The target is hypoxanthine phosphoribosyltransferase from Gemmatimonadota.

Target sequence: MTGDRAGHEIVYSEETISTRVRELGREVSDAYSEEDRLVVIGVLKGSFLFLADLVRAIAVPHEIDFLIASSYGDAMVSSGQVEFRCDPRTDVKGRAVLLVEDVIDSGMTMSKLVPRIESLGASRVDVISLLHKRVSAESLEPRWVGFDAPKSFLVGYGLDHAEAFRHLPYIASI

Starting minibinder sequence: HHSASDEVEELEYLLETFQELYEEVEEALEEAERNGGDPEIIRYYRRALSAARLLIREARRLLRRARS

This is the structural model for those sequences.
């Protein structure tokens, strides 16, 4: 793999991502049964490519749903609040739910999403994240992590900078 | 508590978002094909288009459910 052409440094190649996503899909398939009535919920927008590749690698029957969550507050303040812009519409009562994230750093979004989905009646809520940027030893841990990622700003494979780079087949730092 | 019209509007926004992602990937694929790009990269973009179609299809399914 030669260097990038746009001033990026490639961190995870397409082959590396593809291999890891297949492994994760197999691990998820081993963790659930048909009786769990699994619902796989993408936390959008950055997770969309990971979600699509992951669900194609999951062998157990499942439904796909989405939610959109964002930090609440203006640009001058990081509030730690999560605003839900599009909640899942699948009835999750009595079902296992797998939340699919692109990046988890402190786990603040996860700490709000898991209880919310539990309050809807899910029997089990697990989280899978493609990237984990560990910011403290006390960060919440997803059940599955694709890669332990550097703290730099990352683009590609669904991750964007100003709505650009999202379609690239690899993940790069800028 | 969401009303039925709020749910439809949220799903329509989601569908529009996925359609925009599809168009973005489609433009990238066309550019790669025009420039004689790496066949493996072109294959990846075709797979990404397929992923966007899956998401569009699922969003439409949810929207139909919300409207009924």
């Amino acid at each position: 793999m030669t260097g990038d052409r746009a001033g990026h440094e490639i961190v995870y190649s397409e082959e590396t991502i593809s291999t890891r996503v297949r492994e994760l899909g197999r691990e998820v398939s081993d963790a659930y049964s048909e009786e769990d009535r699994l619902v796989v919920i993408g936390v959008l927008k950055g997770s969309f490519l990971f979600l699509a590749d992951l669900v194609r690698a999951i062998a157990v029957p499942h439904e796909i749903d989405f939610l959109i969550a964002s930090s609440y507050g203006d640009a001058m303040v990081s509030s730690g609040q999560v605003e839900f812009r599009c909640d899942p519409r699948t009835d999750v009562k009595g079902r296992a739910v797998l939340l699919v994230e692109d990046v988890i750093d402190s786990g603040m979004t996860m700490s709000k999403l898991v209880p919310r989905i539990e309050s809807l009646g899910a029997s089990r809520v697990d989280v899978i994240s493609l990237l984990h940027k560990r910011v403290s030893a006390e960060s919440l841990e997803p059940r599955w992590v694709g890669f332990d990622a550097p703290k730099s700003f990352l683009v590609g494979y669904g991750l964007d900078h100003a709505e650009a780079f999202r379609h690239l087949p690899y993940i790069a730092s800028i | 508590h969401h009303s039925a019209s709020d749910e439809v509007e949220e799903l329509e926004y989601l569908l529009e978002t996925f359609q925009e992602l599809y168009e973005e990937v489609e433009e990238a694929l066309e550019e790669a094909e025009r420039n004689g790009g790496d066949p493996e990269i072109i294959r990846y973009y075709r797979r990404a288009l397929s992923a966007a179609r899956l998401l569009i299809r699922e969003a439409r399914r949810l929207l139909r459910r919300a409207r009924s």

All structures here are predicted, and each mutation's effect comes from comparing computed interfaces, not from measurement.

Q: The binder's Leu55, in its second helix, rests against the target's Phe48 and Phe66. What happens on changing leucine 55 to methionine?

A: The mutation is computed to be neutral, so the starting design stays. Methionine keeps the contact with target Phe66 and trades Phe48 for Leu51 and Ala52. This hydrophobic patch seems to accept a flexible side chain of similar size.

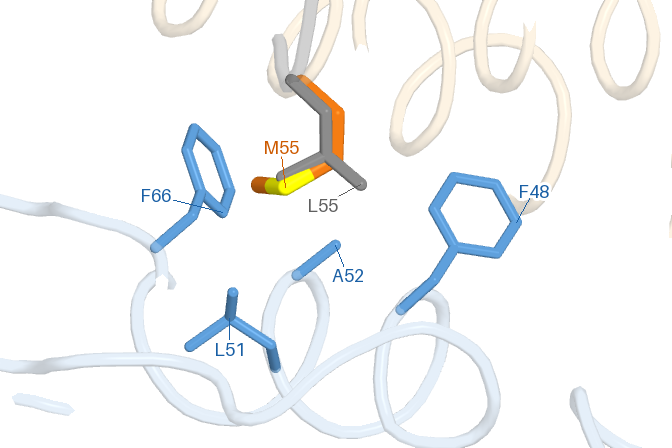
Leucine 55 to methionine, with the old side chain in gray, the new one in orange, and target Phe48, Leu51, Ala52 and Phe66 in blue. In every panel, a dashed line is a polar contact in that particular model; some don't hold up in repeat predictions, and the text doesn't count them.

Q: One turn along, binder Ala59 only grazes target Phe66. What does alanine 59 to tryptophan do?

A: This variant is computed to be unfavorable and is dropped. Its placement on the target is uncertain, so contacts cannot explain the result, though the large ring may simply lack room.

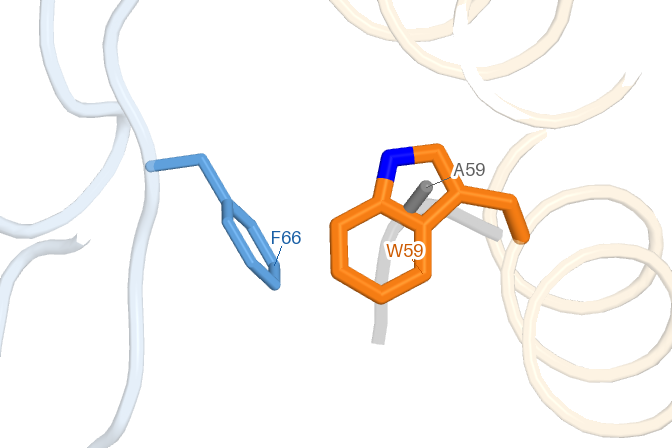
Alanine 59 to tryptophan, beside target Phe66.

Q: In the binder's first helix, Leu11 brushes target Cys86 and Arg89. How does leucine 11 to valine fare?

A: The computed effect is neutral, and leucine stays. No reliable bound structure emerges, but a residue with so little contact may have little to lose by shrinking.

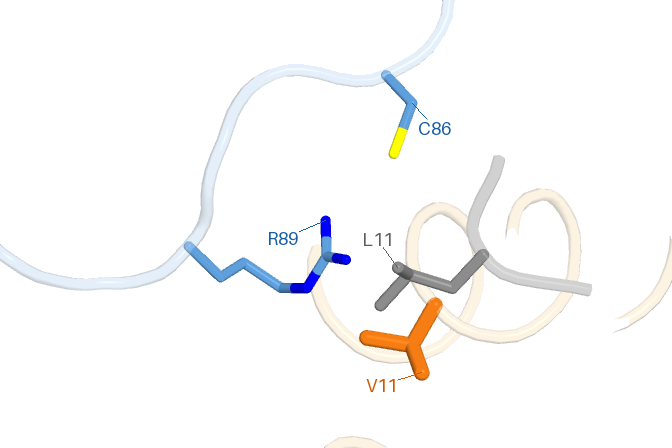
Leucine 11 to valine, near target Cys86 and Arg89.

Q: Phe18, in the same helix, lies against target Leu44 and Phe66. What about phenylalanine 18 to tyrosine?

A: Adding the hydroxyl is computed to make no real difference, and the mutation is not kept. The prediction leaves it unclear where the new ring sits.

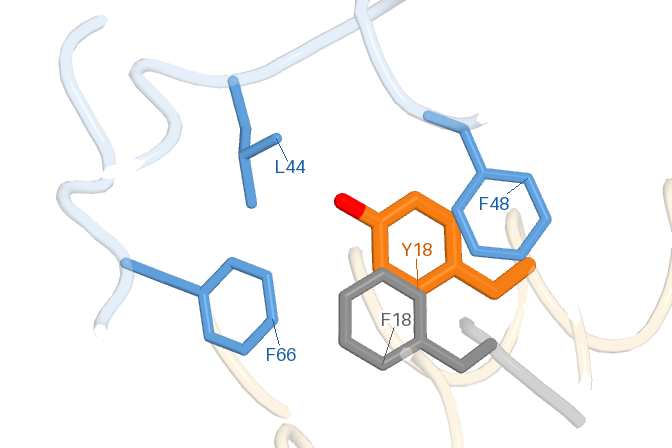
Phenylalanine 18 to tyrosine, with target Leu44, Phe48 and Phe66.

Q: Binder Arg61, late in the second helix, hardly reaches target Ile64. Does arginine 61 to valine matter?

A: It is computed to be neutral, so the starting design remains the best design so far. The variant cannot be placed with confidence, but the outcome suggests that this positive charge contributes little.

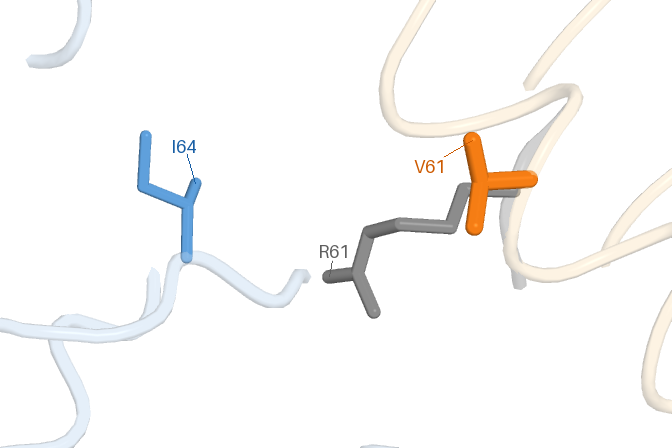
Arginine 61 to valine, next to target Ile64.

Q: His2, in the loop at the binder's N-terminus, makes glancing contact with target Asp87. What comes of histidine 2 to methionine?

A: The change is computed to be favorable, and Met2 is carried forward. It lies against target Arg85, perhaps because methionine suits the nonpolar stem of an arginine. Elsewhere, binder Tyr44 picks up target Tyr157 and binder Leu54 picks up target Arg56, so the benefit may not be entirely local.

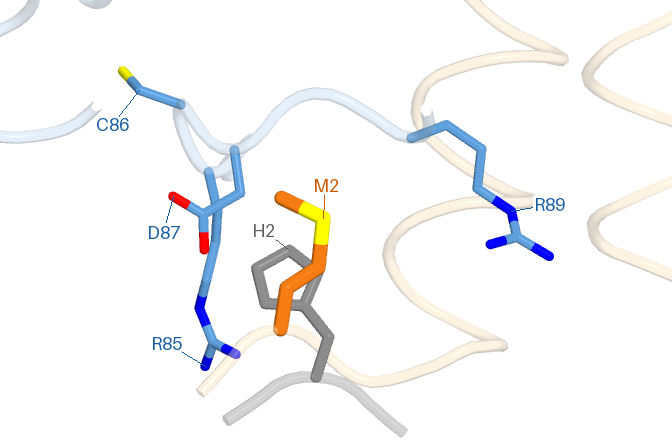
Histidine 2 to methionine, with target Arg85, Cys86, Asp87 and Arg89.

Q: Tyr44, in the binder's second helix, sits among target Glu14, Tyr157, Leu168 and Pro169. What is the effect of tyrosine 44 to phenylalanine?

A: This mutation is computed to be strongly favorable, and it joins Met2 in the best design so far. The ring still meets target Leu168 and Pro169, but now touches Leu49 and His167 in place of Glu14 and Tyr157. A likely reason is that it can settle onto a largely nonpolar surface without burying a hydroxyl.

The wider interface shifts too. Binder Ala51 gains target Phe48, binder Leu54 gains target Val55, and binder Arg65 forms a salt bridge with target Glu63, while the binder's Thr17, Leu21 and Val25 give up contacts.

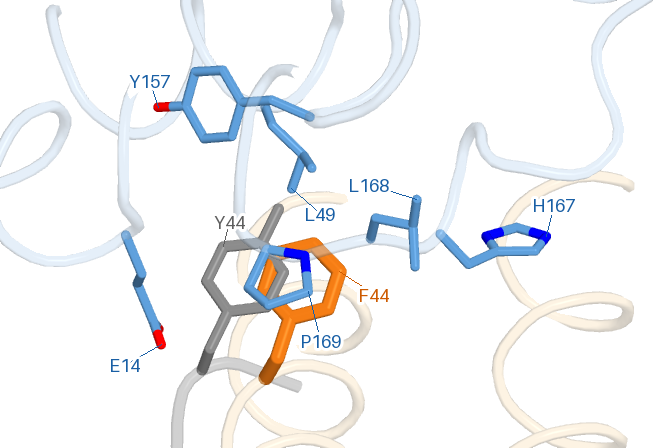
Tyrosine 44 to phenylalanine, among target Glu14, Leu49, Tyr157, His167, Leu168 and Pro169.

Q: A turn away, binder Arg47 forms salt bridges with target Glu14 and Asp53. How does arginine 47 to asparagine compare?

A: It is computed to be unfavorable, so arginine stays. Asparagine hydrogen-bonds to target Asp53 and Arg56, but a short, neutral amide probably cannot replace a positive charge between acidic residues. Binder Ser50 also loses its backbone hydrogen bond with target Arg56.

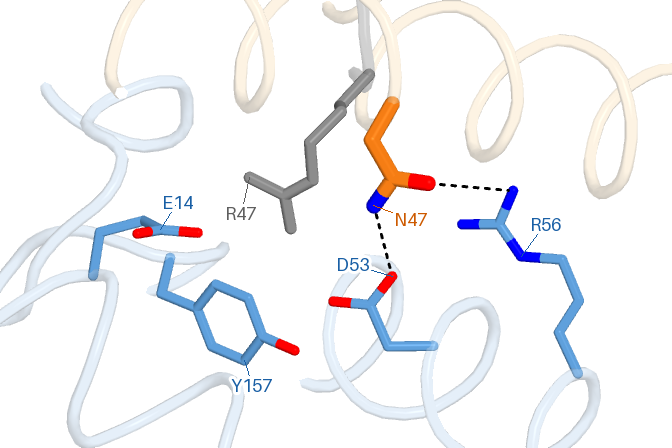
Arginine 47 to asparagine, with target Glu14, Asp53, Arg56 and Tyr157.

Q: Midway along the second helix, binder Leu54 contacts target Val55 and Arg56. What follows from leucine 54 to valine?

A: The result is computed to be strongly unfavorable, and the variant is discarded. There is no dependable pose to inspect. Valine has a shorter reach and is less comfortable in a helix, and either could contribute.

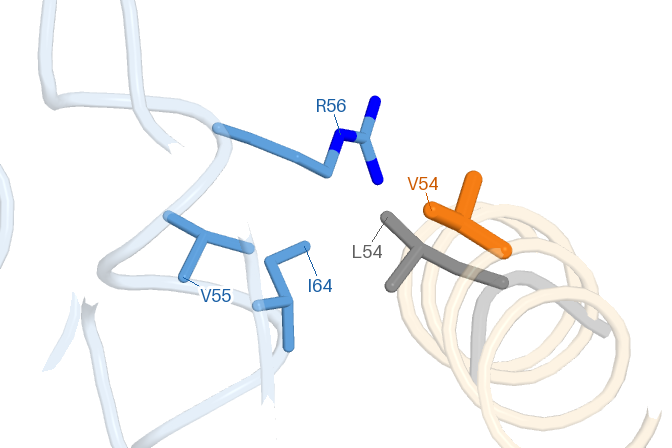
Leucine 54 to valine, near target Val55, Arg56 and Ile64.

Q: Leu14, in the binder's first helix, leans on target Phe66. What happens with leucine 14 to glutamate?

A: Glutamate is computed to be highly unfavorable here, and leucine is retained. The new side chain leaves target Phe66 for Leu44 and Ile68. That puts a charge among hydrophobic groups, where it probably sheds water without finding a polar partner in return.

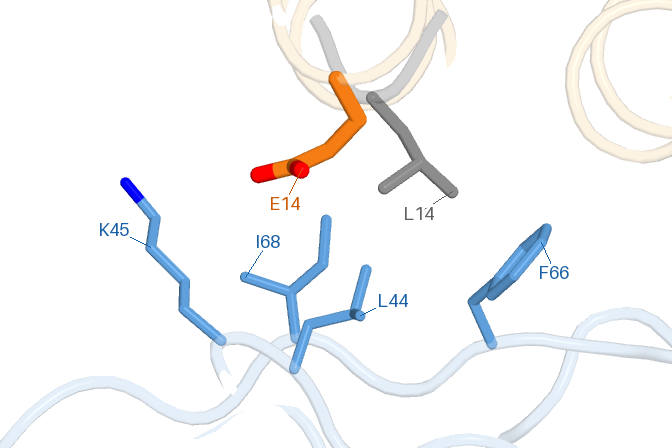
Leucine 14 to glutamate, with target Leu44, Lys45, Phe66 and Ile68.

Q: Binder Ser50, in the second helix, makes hydrogen bonds with target Arg56, including through the backbone. What does serine 50 to glutamine bring?

A: The variant is computed to be strongly unfavorable and is set aside. Its bound arrangement is unresolved. Glutamine can also form hydrogen bonds, but it may be too long for the close approach that serine allows.

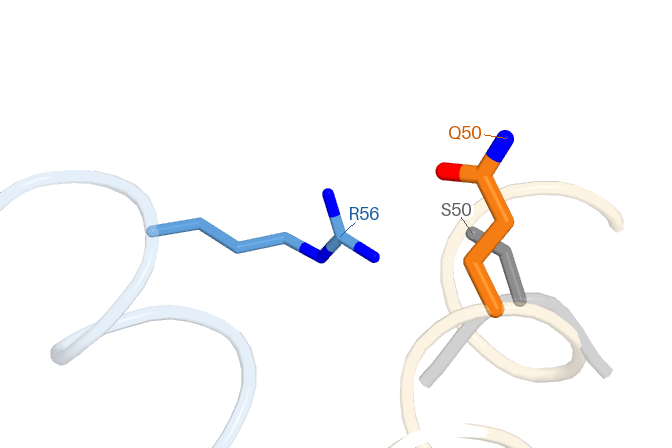
Serine 50 to glutamine, beside target Arg56.

Q: Tyr45, also in the second helix, touches His167 in a target loop. How about tyrosine 45 to glutamine?

A: This one is computed to be neutral, leaving the best design so far unchanged. Glutamine makes no lasting contact with the target, while binder Met2 and Glu10 gain contacts with target Arg85 and Ile68, respectively. Either the tyrosine contributes little or those gains offset its loss.

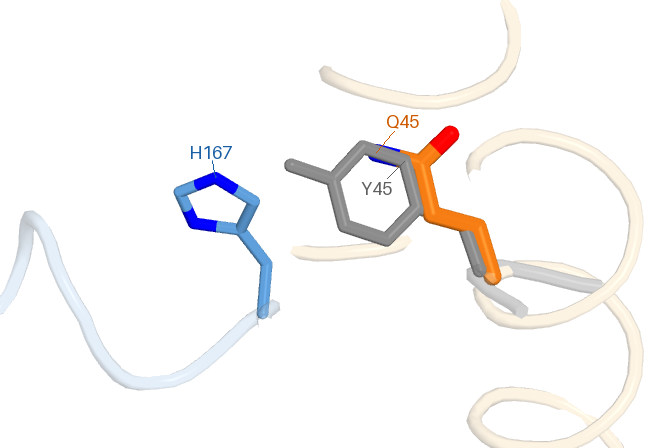
Tyrosine 45 to glutamine, near target His167.

Q: Toward the end of the second helix, binder Leu62 covers Asp65 and Phe66 on a target strand. What is the outcome of leucine 62 to arginine?

A: The substitution is computed to be very unfavorable, so Leu62 remains. The prediction does not settle on a trustworthy complex. Plausibly, a long, charged side chain is a poor replacement for leucine against the ring of target Phe66.

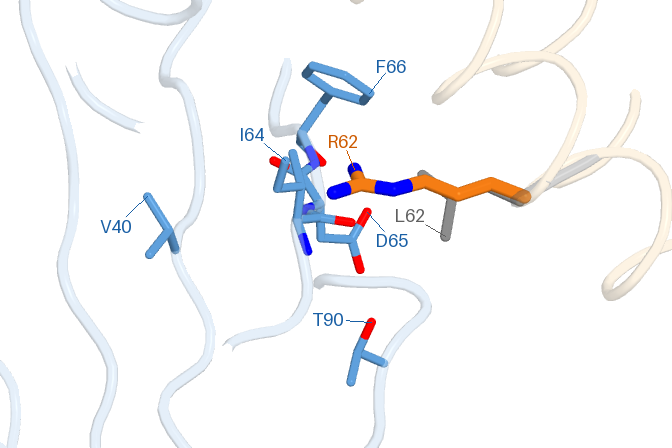
Leucine 62 to arginine, with the variant laid onto the earlier design's pose beside target Val40, Ile64, Asp65, Phe66 and Thr90.

Q: Binder Leu55 now nestles against target Phe48, Leu51 and Phe66. How does leucine 55 to phenylalanine turn out?

A: It is computed to be strongly unfavorable and is not kept. The ring retains those neighbors and adds target Ala52. However, binder Glu10 loses its salt bridge with target Arg85, binder Ser50 loses its backbone hydrogen bond with target Arg56, and binder Glu40 approaches the like-charged target Glu14. Since methionine was tolerated earlier, the trouble may be a rigid, bulky ring that displaces the rest of the binder.

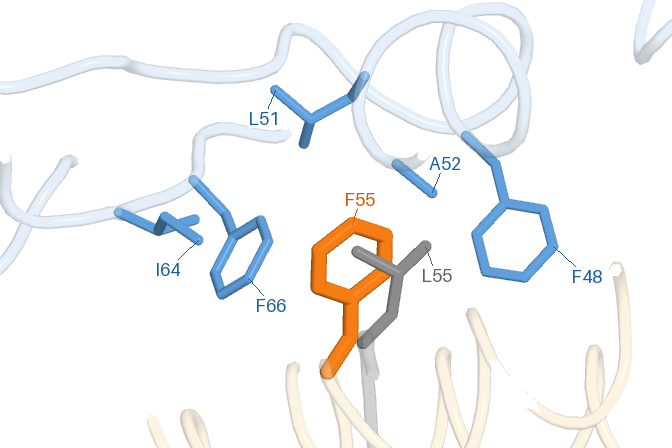
Leucine 55 to phenylalanine, among target Phe48, Leu51, Ala52, Ile64 and Phe66.

Q: In the first helix, binder Glu10 touches target Arg85 and Cys86 and forms a salt bridge with that arginine. What does glutamate 10 to aspartate do?

A: Shortening the side chain is computed to be highly unfavorable, and glutamate stays. Aspartate keeps the salt bridge and swaps target Cys86 for Ile68, so local contacts do not readily explain the drop. The shorter reach may tug the binder out of position: its Phe44 loses target Leu49 and His167, its Ala51 loses target Phe48, and its Glu40 nears target Glu14.

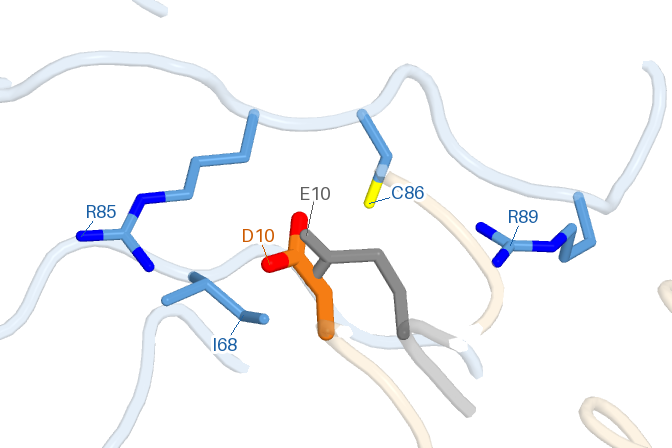
Glutamate 10 to aspartate, with target Ile68, Arg85, Cys86 and Arg89.

Q: Arg65, near the binder's C-terminus, makes a salt bridge with target Glu63. What about arginine 65 to glutamine?

A: The mutation is computed to be unfavorable and is left behind. Glutamine instead makes a backbone hydrogen bond with target Arg89, which apparently does not make up for the lost charge pair.

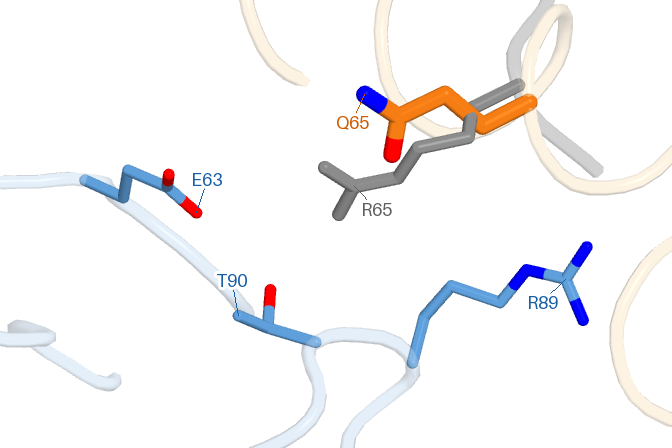
Arginine 65 to glutamine, near target Glu63, Arg89 and Thr90.

Q: Binder Phe18 still rests on target Leu44 and Phe66. How does phenylalanine 18 to leucine fare?

A: Leucine is computed to be favorable, and this variant becomes the best design so far. It keeps both neighbors and also reaches target Phe48, suggesting that a smaller, branched side chain fits this patch better than the ring of phenylalanine or tyrosine. Along the same helix, binder Tyr13 gains target Arg85 and binder Thr17 gains target Lys45 and Ile68, although binder Glu10 lets go of target Arg85.

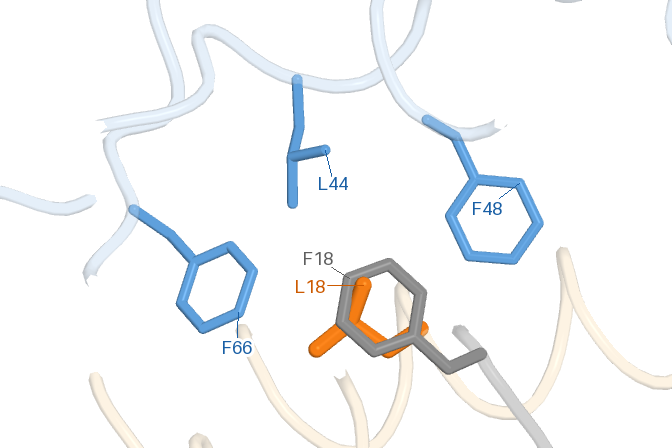
Phenylalanine 18 to leucine, with target Leu44, Phe48 and Phe66.

The best design overall combines histidine 2 to methionine, phenylalanine 18 to leucine and tyrosine 44 to phenylalanine. It is computed to be far more favorable than the start, and its interface is predicted with confidence.

Final sequence: HMSASDEVEELEYLLETLQELYEEVEEALEEAERNGGDPEIIRFYRRALSAARLLIREARRLLRRARS

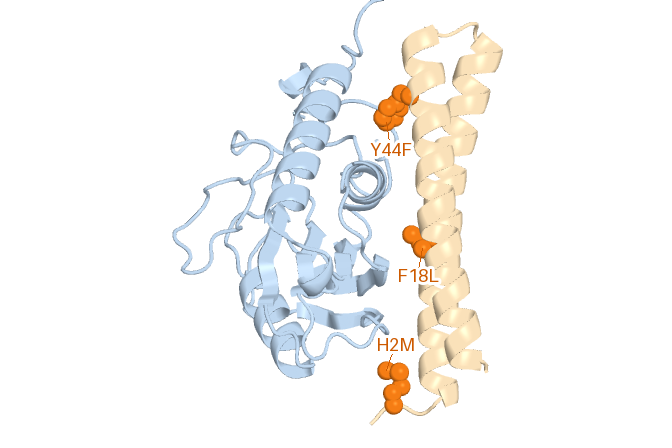
The final complex, with the target in pale blue, the binder in pale orange, and the mutated side chains Met2, Leu18 and Phe44 as orange spheres.

For this target, the predictions favor a hydrophobic center built from medium-sized aliphatic side chains. Binder leucines 14, 18, 55 and 62 surround target Phe66, with Leu18 and Leu55 also reaching target Phe48, while Leu54 ends up on target Ile64. At one edge, binder position 44 does much better with phenylalanine than tyrosine beside target Pro169. At the other, position 2 prefers methionine to histidine near target Arg85 and Arg89.

Around that center, the predictions favor long, complementary charges: binder Arg47 facing target Glu14 and Asp53, and binder Glu10 facing target Arg85 or, in the final model, Arg89. Binder Ser50 and Arg65 are both preferred over glutamine, although their polar contacts do not persist in the final model.

The changes the predictions argue against are glutamate at binder position 14 or arginine at 62, large rings at 55 or 59, and shorter side chains at 10, 47 or 54. Positions 11, 45 and 61 each tolerate the one substitution tried, so they appear to offer more freedom.